# Mutating a nanobody against a Maribacter SmpA/OmlA domain protein

The nanobody covered a target surface made of one face of a helix, the loop after it, and neighbouring strands bearing both hydrophobic and charged side chains. The target was a lipoprotein SmpA/OmlA domain-containing protein from an unclassified Maribacter, possibly a single domain of it.

Target sequence: MIFIFYLSCQRESKSKEYIIENEIAYPMSQDQVIKKIGLPDSVSTEDYDTGSFGKRKREIYHYGRHQLIFSHHGIYKGLKSK

Starting nanobody (VHH): EVQLVESGGGLVQAGGSLRLSCVASGIIVSDDAMAWYRQPPGNERDWVATIYQDQTVYADSVKGRFTVSRDNAKNTLYLQMNSLEPEDTATYYCWDYSNEIWGQGTLVTVSS

Backbone model:
Amino acid sequence: MIFIFYLSCQRESKSKEYIIENEIAYPMSQDQVIKKIGLPDSVSTEDYDTGSFGKRKREIYHYGRHQLIFSHHGIYKGLKSK
Amino acid sequence: EVQLVESGGGLVQAGGSLRLSCVASGIIVSDDAMAWYRQPPGNERDWVATIYQDQTVYADSVKGRFTVSRDNAKNTLYLQMNSLEPEDTATYYCWDYSNEIWGQGTLVTVSS
Repeated sequence: MIFIFYLSCQRESKSKEYIIENEIAYPMSQDQVIKKIGLPDSVSTEDYDTGSFGKRKREIYHYGRHQLIFSHHGIYKGLKSK
Repeated sequence: EVQLVESGGGLVQAGGSLRLSCVASGIIVSDDAMAWYRQPPGNERDWVATIYQDQTVYADSVKGRFTVSRDNAKNTLYLQMNSLEPEDTATYYCWDYSNEIWGQGTLVTVSS
């Protein structure tokens, strides 16, 4: 009887929010992020100033209230949450 | 060696349709996250859509008009473009996120 409980209480997957806050870090690629948490709800694109390389487009992956910001080379740079 | 080859571009009137193909070798299309990008004349590449497993996500400018699909037997990614507008004029590229490789592109010209 005791072992029946622990079999039914196996593995809770980590939430996307937990993974975003604790496991997504510079310098992860878009591929690595997608493999960890799937596709975003939406993607927006914006111009940003790279300094020496001028203005480039960057992509922002939206997962609910979280915005994952990628460089123009597709490298994760940081998180902005609402 | 990974290679992506786009085809299916051409001249089409506004309101028309085209289907683009991206034939892949050296990867299995169903395993990778893949995308379509487009480069309008005189502009940088813009993201159009991404597919991974059973998920797809589209740029707002193409939602409801463009559809990404795969034919795993042919190792091919497709972009079905309907209700084309002059603003859709661009060279279209497929992209593989895992290998970070582009195809050569295929030109779509939408005339009014």

All structures came from modelling, and all outcomes were predicted from them rather than measured. Numbering is sequential along each chain, not by an antibody scheme, and residues are the binder's unless labelled as target.

Initially, Ala33 (CDR1), Tyr52 (CDR2) and Tyr97 (CDR3) lay against the target helix, while Thr50, Tyr52 and Gln55 gathered around target Leu39 in the loop. Val57 and the framework residues Tyr37, Glu44, Asp46 and Trp47 engaged the strands. Each mutant was built on the running best, at first the starting design, and compared with it.

## 1. Tyr97→Gly/Ser98→Tyr

Tyr97 rested on target Gln30, Asp31 and Ile34, and its CDR3 neighbour Ser98 grazed target Asp31 and Lys35. The mutant ranked far worse and had no reliable pose. Losing the ring probably uncovered the helix, although the added bulk at 98 may also have mattered.

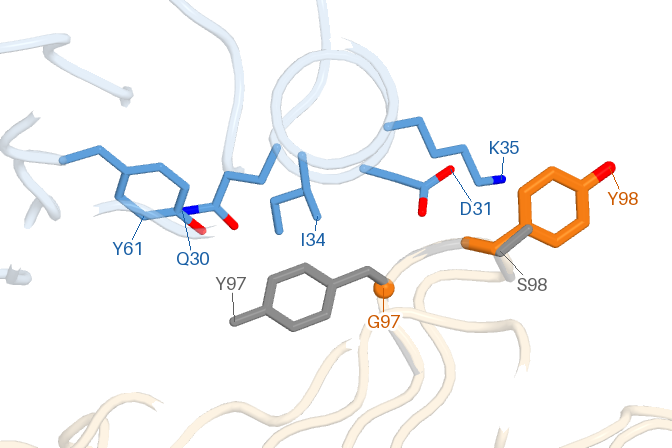
Tyr97→Gly/Ser98→Tyr overlaid on the earlier pose, with old side chains gray, new ones orange, and target residues, including Gln30, Asp31 and Ile34, blue. In every panel, a dashed line is a polar contact in that particular model; the text counts only contacts that most of the models share.

## 2. Thr56→Glu/Ser98→His

Both residues were peripheral, Thr56 (CDR2) brushing target Leu39 and Ser98 the helix. The modelled interaction became much weaker, and the binder's placement uncertain. A charge near leucine or a ring crowding the helix could have been responsible.

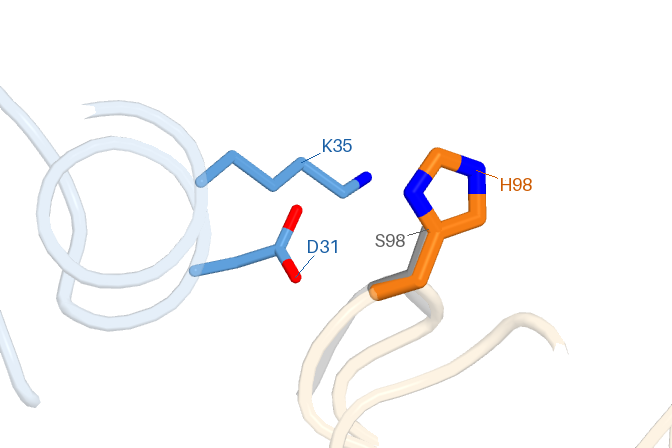
Ser98→His on the earlier pose, near target Asp31 and Lys35.

## 3. Ile28→Asn/Gln53→Glu/Glu100→Arg

Ile28 (CDR1) and Gln53 (CDR2) made no consistent contact, and Glu100 (CDR3) only skimmed target Ser29. This mutant greatly underperformed in silico. Arg100 hydrogen-bonded to the backbone of target His73, but Gln55 lost its hydrogen bond and packing with target Leu39. Asn28 and Glu53 gained no steady contacts, so any harm from them was probably indirect, perhaps through loop shape.

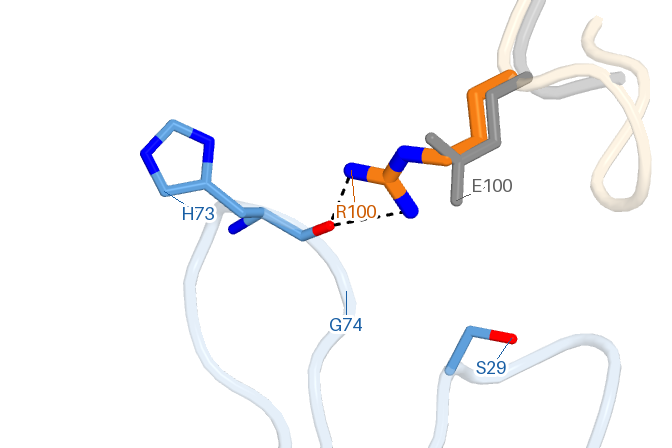
Glu100→Arg with target Ser29, His73 and Gly74.

## 4. Ala33→Tyr/Ser98→Phe

The methyl group of Ala33 sat against target Ile34, with Ser98 at the helix's edge. With aromatic rings at both sites, the design ranked far worse and could not be docked confidently. There may have been too little room beside the helix.

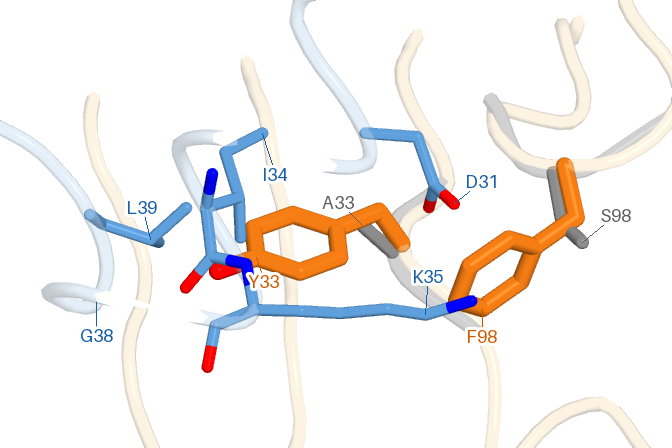
Ala33→Tyr/Ser98→Phe on the earlier pose, beside target Asp31, Ile34 and Lys35.

## 5. Gln55→Leu/Ser98→Tyr/Glu100→Ser

Gln55 lay against target Leu39 and hydrogen-bonded to its backbone, whereas Ser98 and Glu100 made only glancing contacts. A much weaker modelled interaction followed, without a dependable pose. Leucine's side chain could not supply that bond, but a large residue at 98 was again a plausible cause.

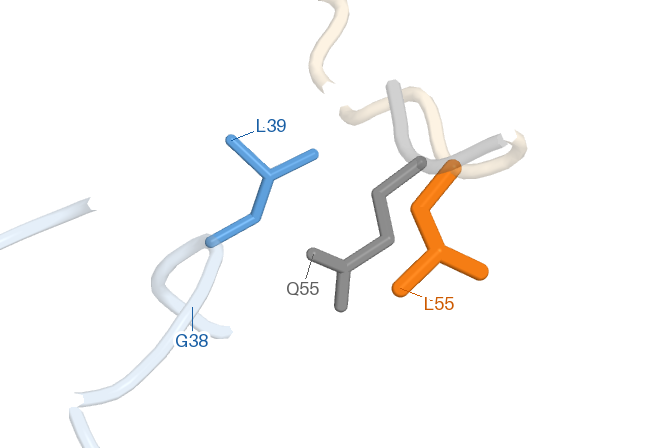
Gln55→Leu with target Gly38 and Leu39.

## 6. Thr56→Val/Tyr97→Phe

Thr56 lightly touched target Leu39, and Tyr97 covered the helix. Removing a hydroxyl from each made the design rank worse. Val56 and Phe97 kept the same contacts, but the hydrogen bond from Gln55 to target Leu39 disappeared. Either hydroxyl may have helped to position the loops.

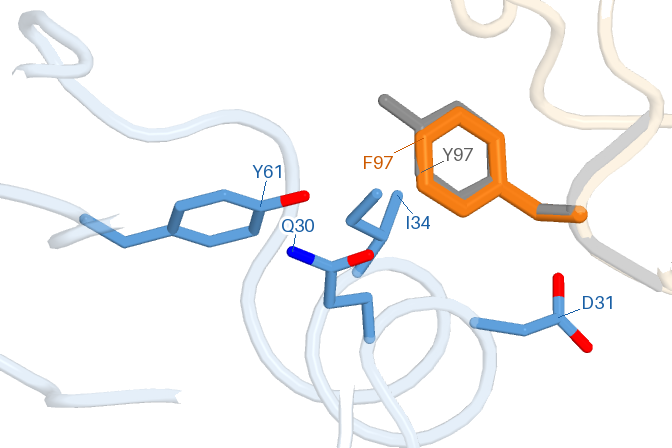
Tyr97→Phe with target Gln30, Asp31, Ile34 and Tyr61.

## 7. Thr56→Leu/Tyr97→Phe

The same two residues, beside target Leu39 and on the helix, were replaced. The mutant underperformed heavily in silico, with no trustworthy pose. It differed from mutant 6 only at 56, suggesting that this site accommodated β-branched valine better than leucine.

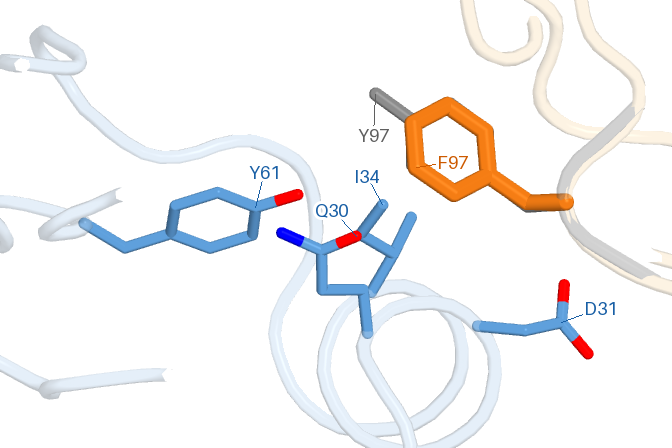
Tyr97→Phe on the earlier pose, facing target Gln30, Asp31 and Ile34.

## 8. Thr50→Tyr/Tyr97→Phe

Thr50 in CDR2 pressed against target Leu39, as Tyr97 did against the helix. The modelled interaction weakened sharply, and no convincing complex formed. Since Phe97 had allowed a pose in mutant 6, crowding by Tyr50 was the likelier cause.

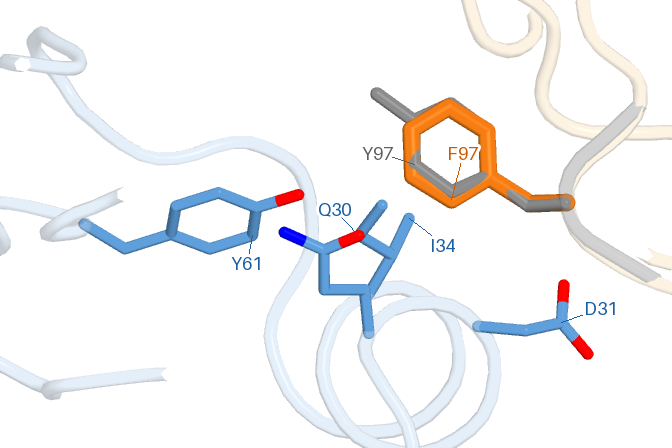
Tyr97→Phe overlaid on the earlier pose, near target Gln30, Asp31 and Ile34.

## 9. Ala33→Lys/Tyr52→Asp/Tyr97→His

All three original residues touched target Ile34, and Tyr52 also reached target Lys35 and Leu39. The combination ranked far worse, leaving the pose unresolved. Charged and polar groups were probably costly to bury against this hydrophobic patch.

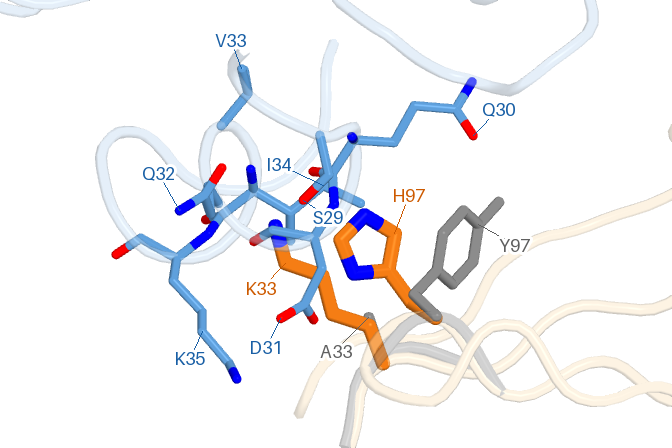
Ala33→Lys/Tyr97→His on the earlier pose, along target Ser29 to Lys35.

## 10. Tyr52→Trp/Val57→Thr/Ser98→Gly

Tyr52 bridged the target's helix and loop, Val57 (CDR2) met target Ser42 and Val43, and Ser98 grazed the helix. In silico, the mutant underperformed by a wide margin and lacked a reliable placement. The larger ring, a hydroxyl beside target Val43 or a looser CDR3 could each have contributed.

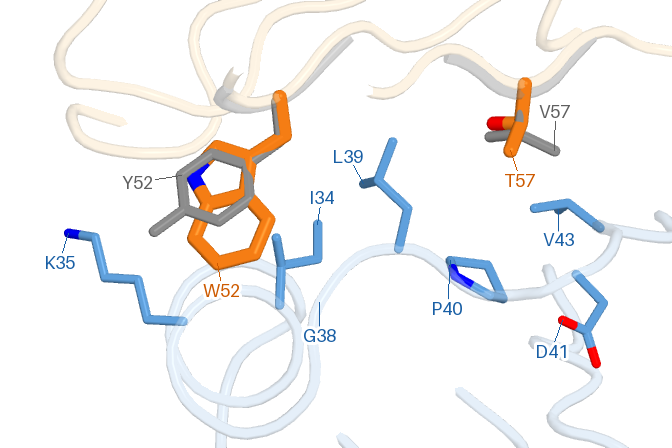
Tyr52→Trp/Val57→Thr on the earlier pose, with target Ile34, Leu39 and Val43.

## 11. Tyr52→Val/Glu100→Val

Tyr52 spanned target Ile34, Lys35 and Leu39, while Glu100 scarcely reached target Ser29. The two valines gave a far weaker modelled interaction and no credible pose. Valine was probably too short to replace the bridging ring.

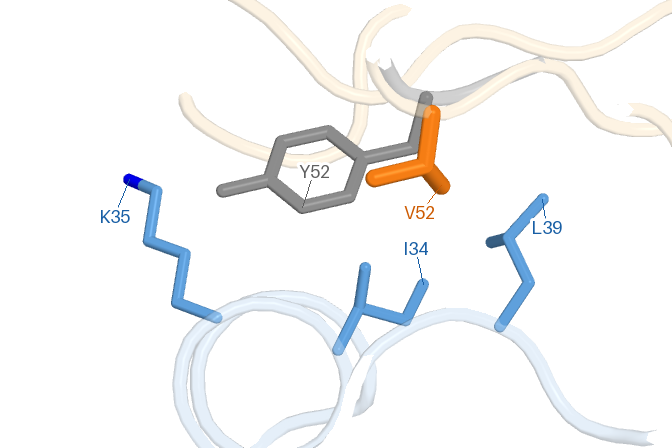
Tyr52→Val on the earlier pose, with target Ile34, Lys35 and Leu39.

## 12. Thr50→Arg/Gln55→Ser/Tyr97→Arg

Thr50 and Gln55 both contacted target Leu39, and Tyr97 lay on the helix. This mutant ranked far worse, and its orientation was uncertain. Long, charged arginines presumably suited target Leu39 and Ile34 poorly, even with target Asp31 nearby.

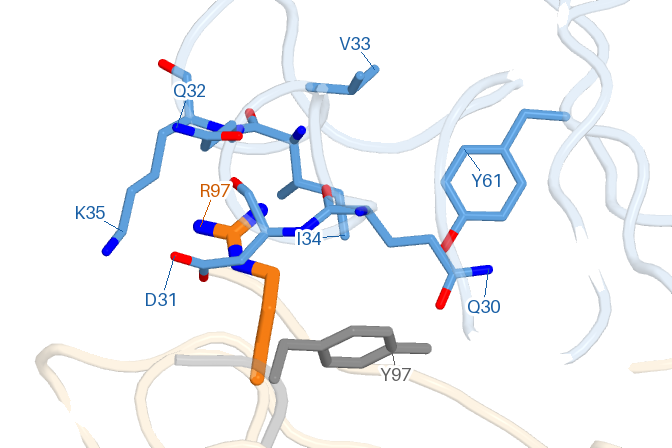
Tyr97→Arg on the earlier pose, near target Gln30, Asp31 and Ile34.

## 13. Gln55→Asn/Asn99→Ser/Glu100→Arg

Gln55 hydrogen-bonded to target Leu39, Asn99 (CDR3) had no steady partner, and Glu100 skimmed target Ser29. The mutant outperformed the starting design in silico and became the running best.

Arg100 hydrogen-bonded to the backbone of target His73, while the shorter Asn55 only brushed target Leu39 and Tyr97 lost its packing against target Ile34. Arginine's long reach and hydrogen-bond donors may have outweighed these losses. However, the same bond had formed in mutant 3, so it was not sufficient, and no single mutation could be credited.

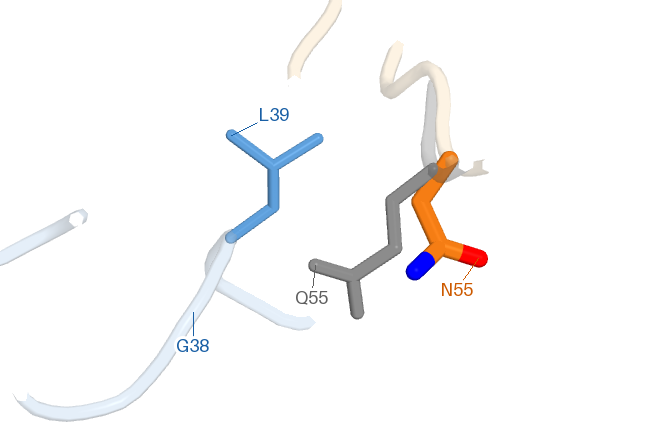
Gln55→Asn with target Gly38 and Leu39.

## 14. Tyr52→Phe/Val57→Ile/Tyr97→Lys

In the new running best, Tyr52 contacted target Ile34 and Leu39, Val57 grazed target Leu39 to Asp41 and Val43, and Tyr97 met target Gln30 and Asp31. Replacing them weakened the modelled interaction greatly, and no clear pose emerged. Exchanging a flat ring for flexible lysine, the least conservative change, was perhaps the main cause.

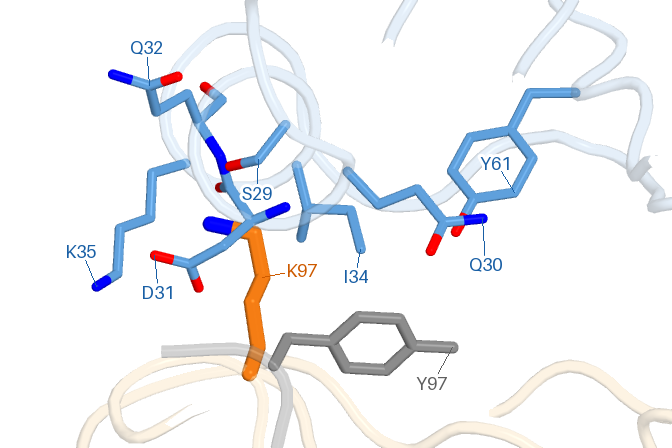
Tyr97→Lys on the earlier pose, beside target Gln30 and Asp31.

## 15. Tyr52→Arg/Tyr97→Leu/Arg100→Asn

The two tyrosines covered the helix and target Leu39, and Arg100 bonded to target His73. The mutant ranked far worse and could not be placed reliably. Losing both rings and arginine's reach probably removed several supports at once.

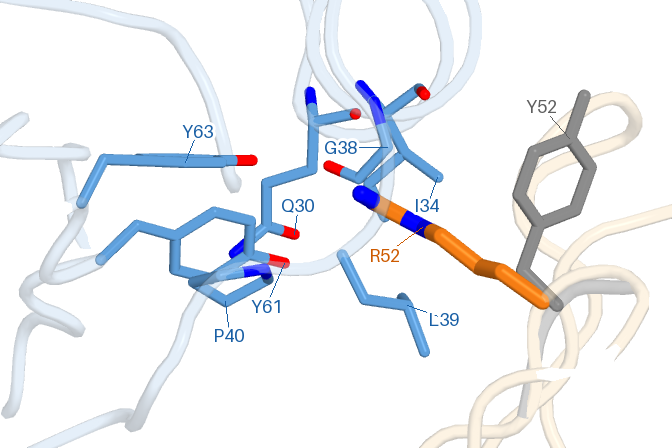
Tyr52→Arg on the earlier pose, with target Ile34, Leu39 and Tyr61.

## 16. Tyr52→Val/Tyr97→Lys/Ser98→Asn

Tyr52 and Tyr97 lay against the target helix, which Ser98 touched only lightly. The result underperformed severely in silico, without a settled pose. This again suggested a need for aromatic cover, though neither tyrosine had been mutated alone.

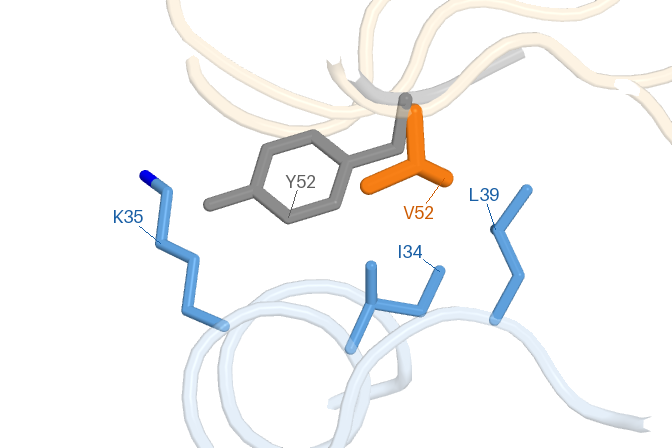
Tyr52→Val on the earlier pose, near target Ile34, Lys35 and Leu39.

## 17. Asp32→His/Ser98→Ala

Asp32 (CDR1) had no consistent contact, and Ser98 grazed target Asp31 and Lys35. The modelled interaction grew stronger, making this the running best. His32 still had no steady partner and Ala98 kept the same light touch, so their contacts did not explain the gain. Removing a negative charge or subtly reshaping a loop may have helped.

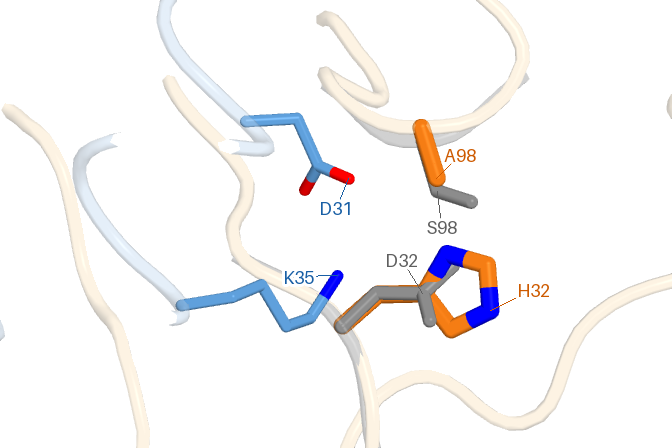
Asp32→His/Ser98→Ala with target Asp31 and Lys35.

## The final design and what the target favored

The overall best was mutant 17, which carried Asp32→His/Gln55→Asn/Ser98→Ala/Asn99→Ser/Glu100→Arg. It ranked far better than the start and had a confidently predicted interface.

Final sequence: EVQLVESGGGLVQAGGSLRLSCVASGIIVSDHAMAWYRQPPGNERDWVATIYQDNTVYADSVKGRFTVSRDNAKNTLYLQMNSLEPEDTATYYCWDYASRIWGQGTLVTVSS

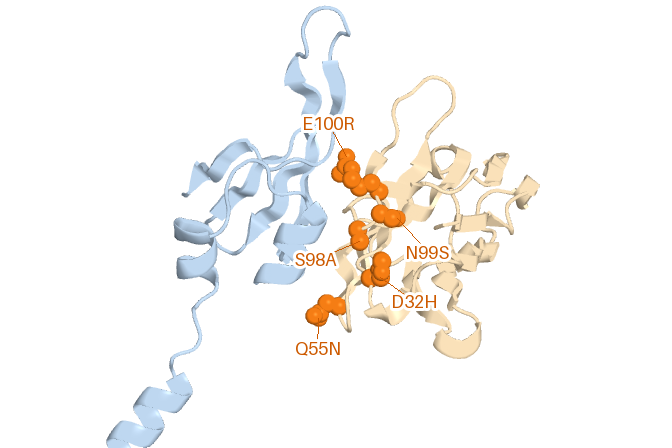
The final complex, with the target pale blue, the binder pale orange and side chains that differ from the start as orange spheres.

The predictions favored keeping the core around the target helix and Leu39: small Ala33, compact Thr50, and tyrosines at 52 and 97. Val57 supplied nonpolar packing against target Ser42 and Val43. The framework contacts were retained but never varied. Tyr37 hydrogen-bonded to target Glu59, Trp47 covered target Val43 and Glu59, Asp46 formed a salt bridge with target Lys57, and Glu44 rested on target Arg56.

Predicted gains came from the periphery, in combinations that included a small alanine at 98 and an arginine at 100 reaching the backbone of target His73. The predictions disfavored mutants with bulk or charge at 33 or 50, large rings at 98, longer side chains at 56, or either core tyrosine replaced. Because mutations always came in groups, these preferences for individual positions remained inferences.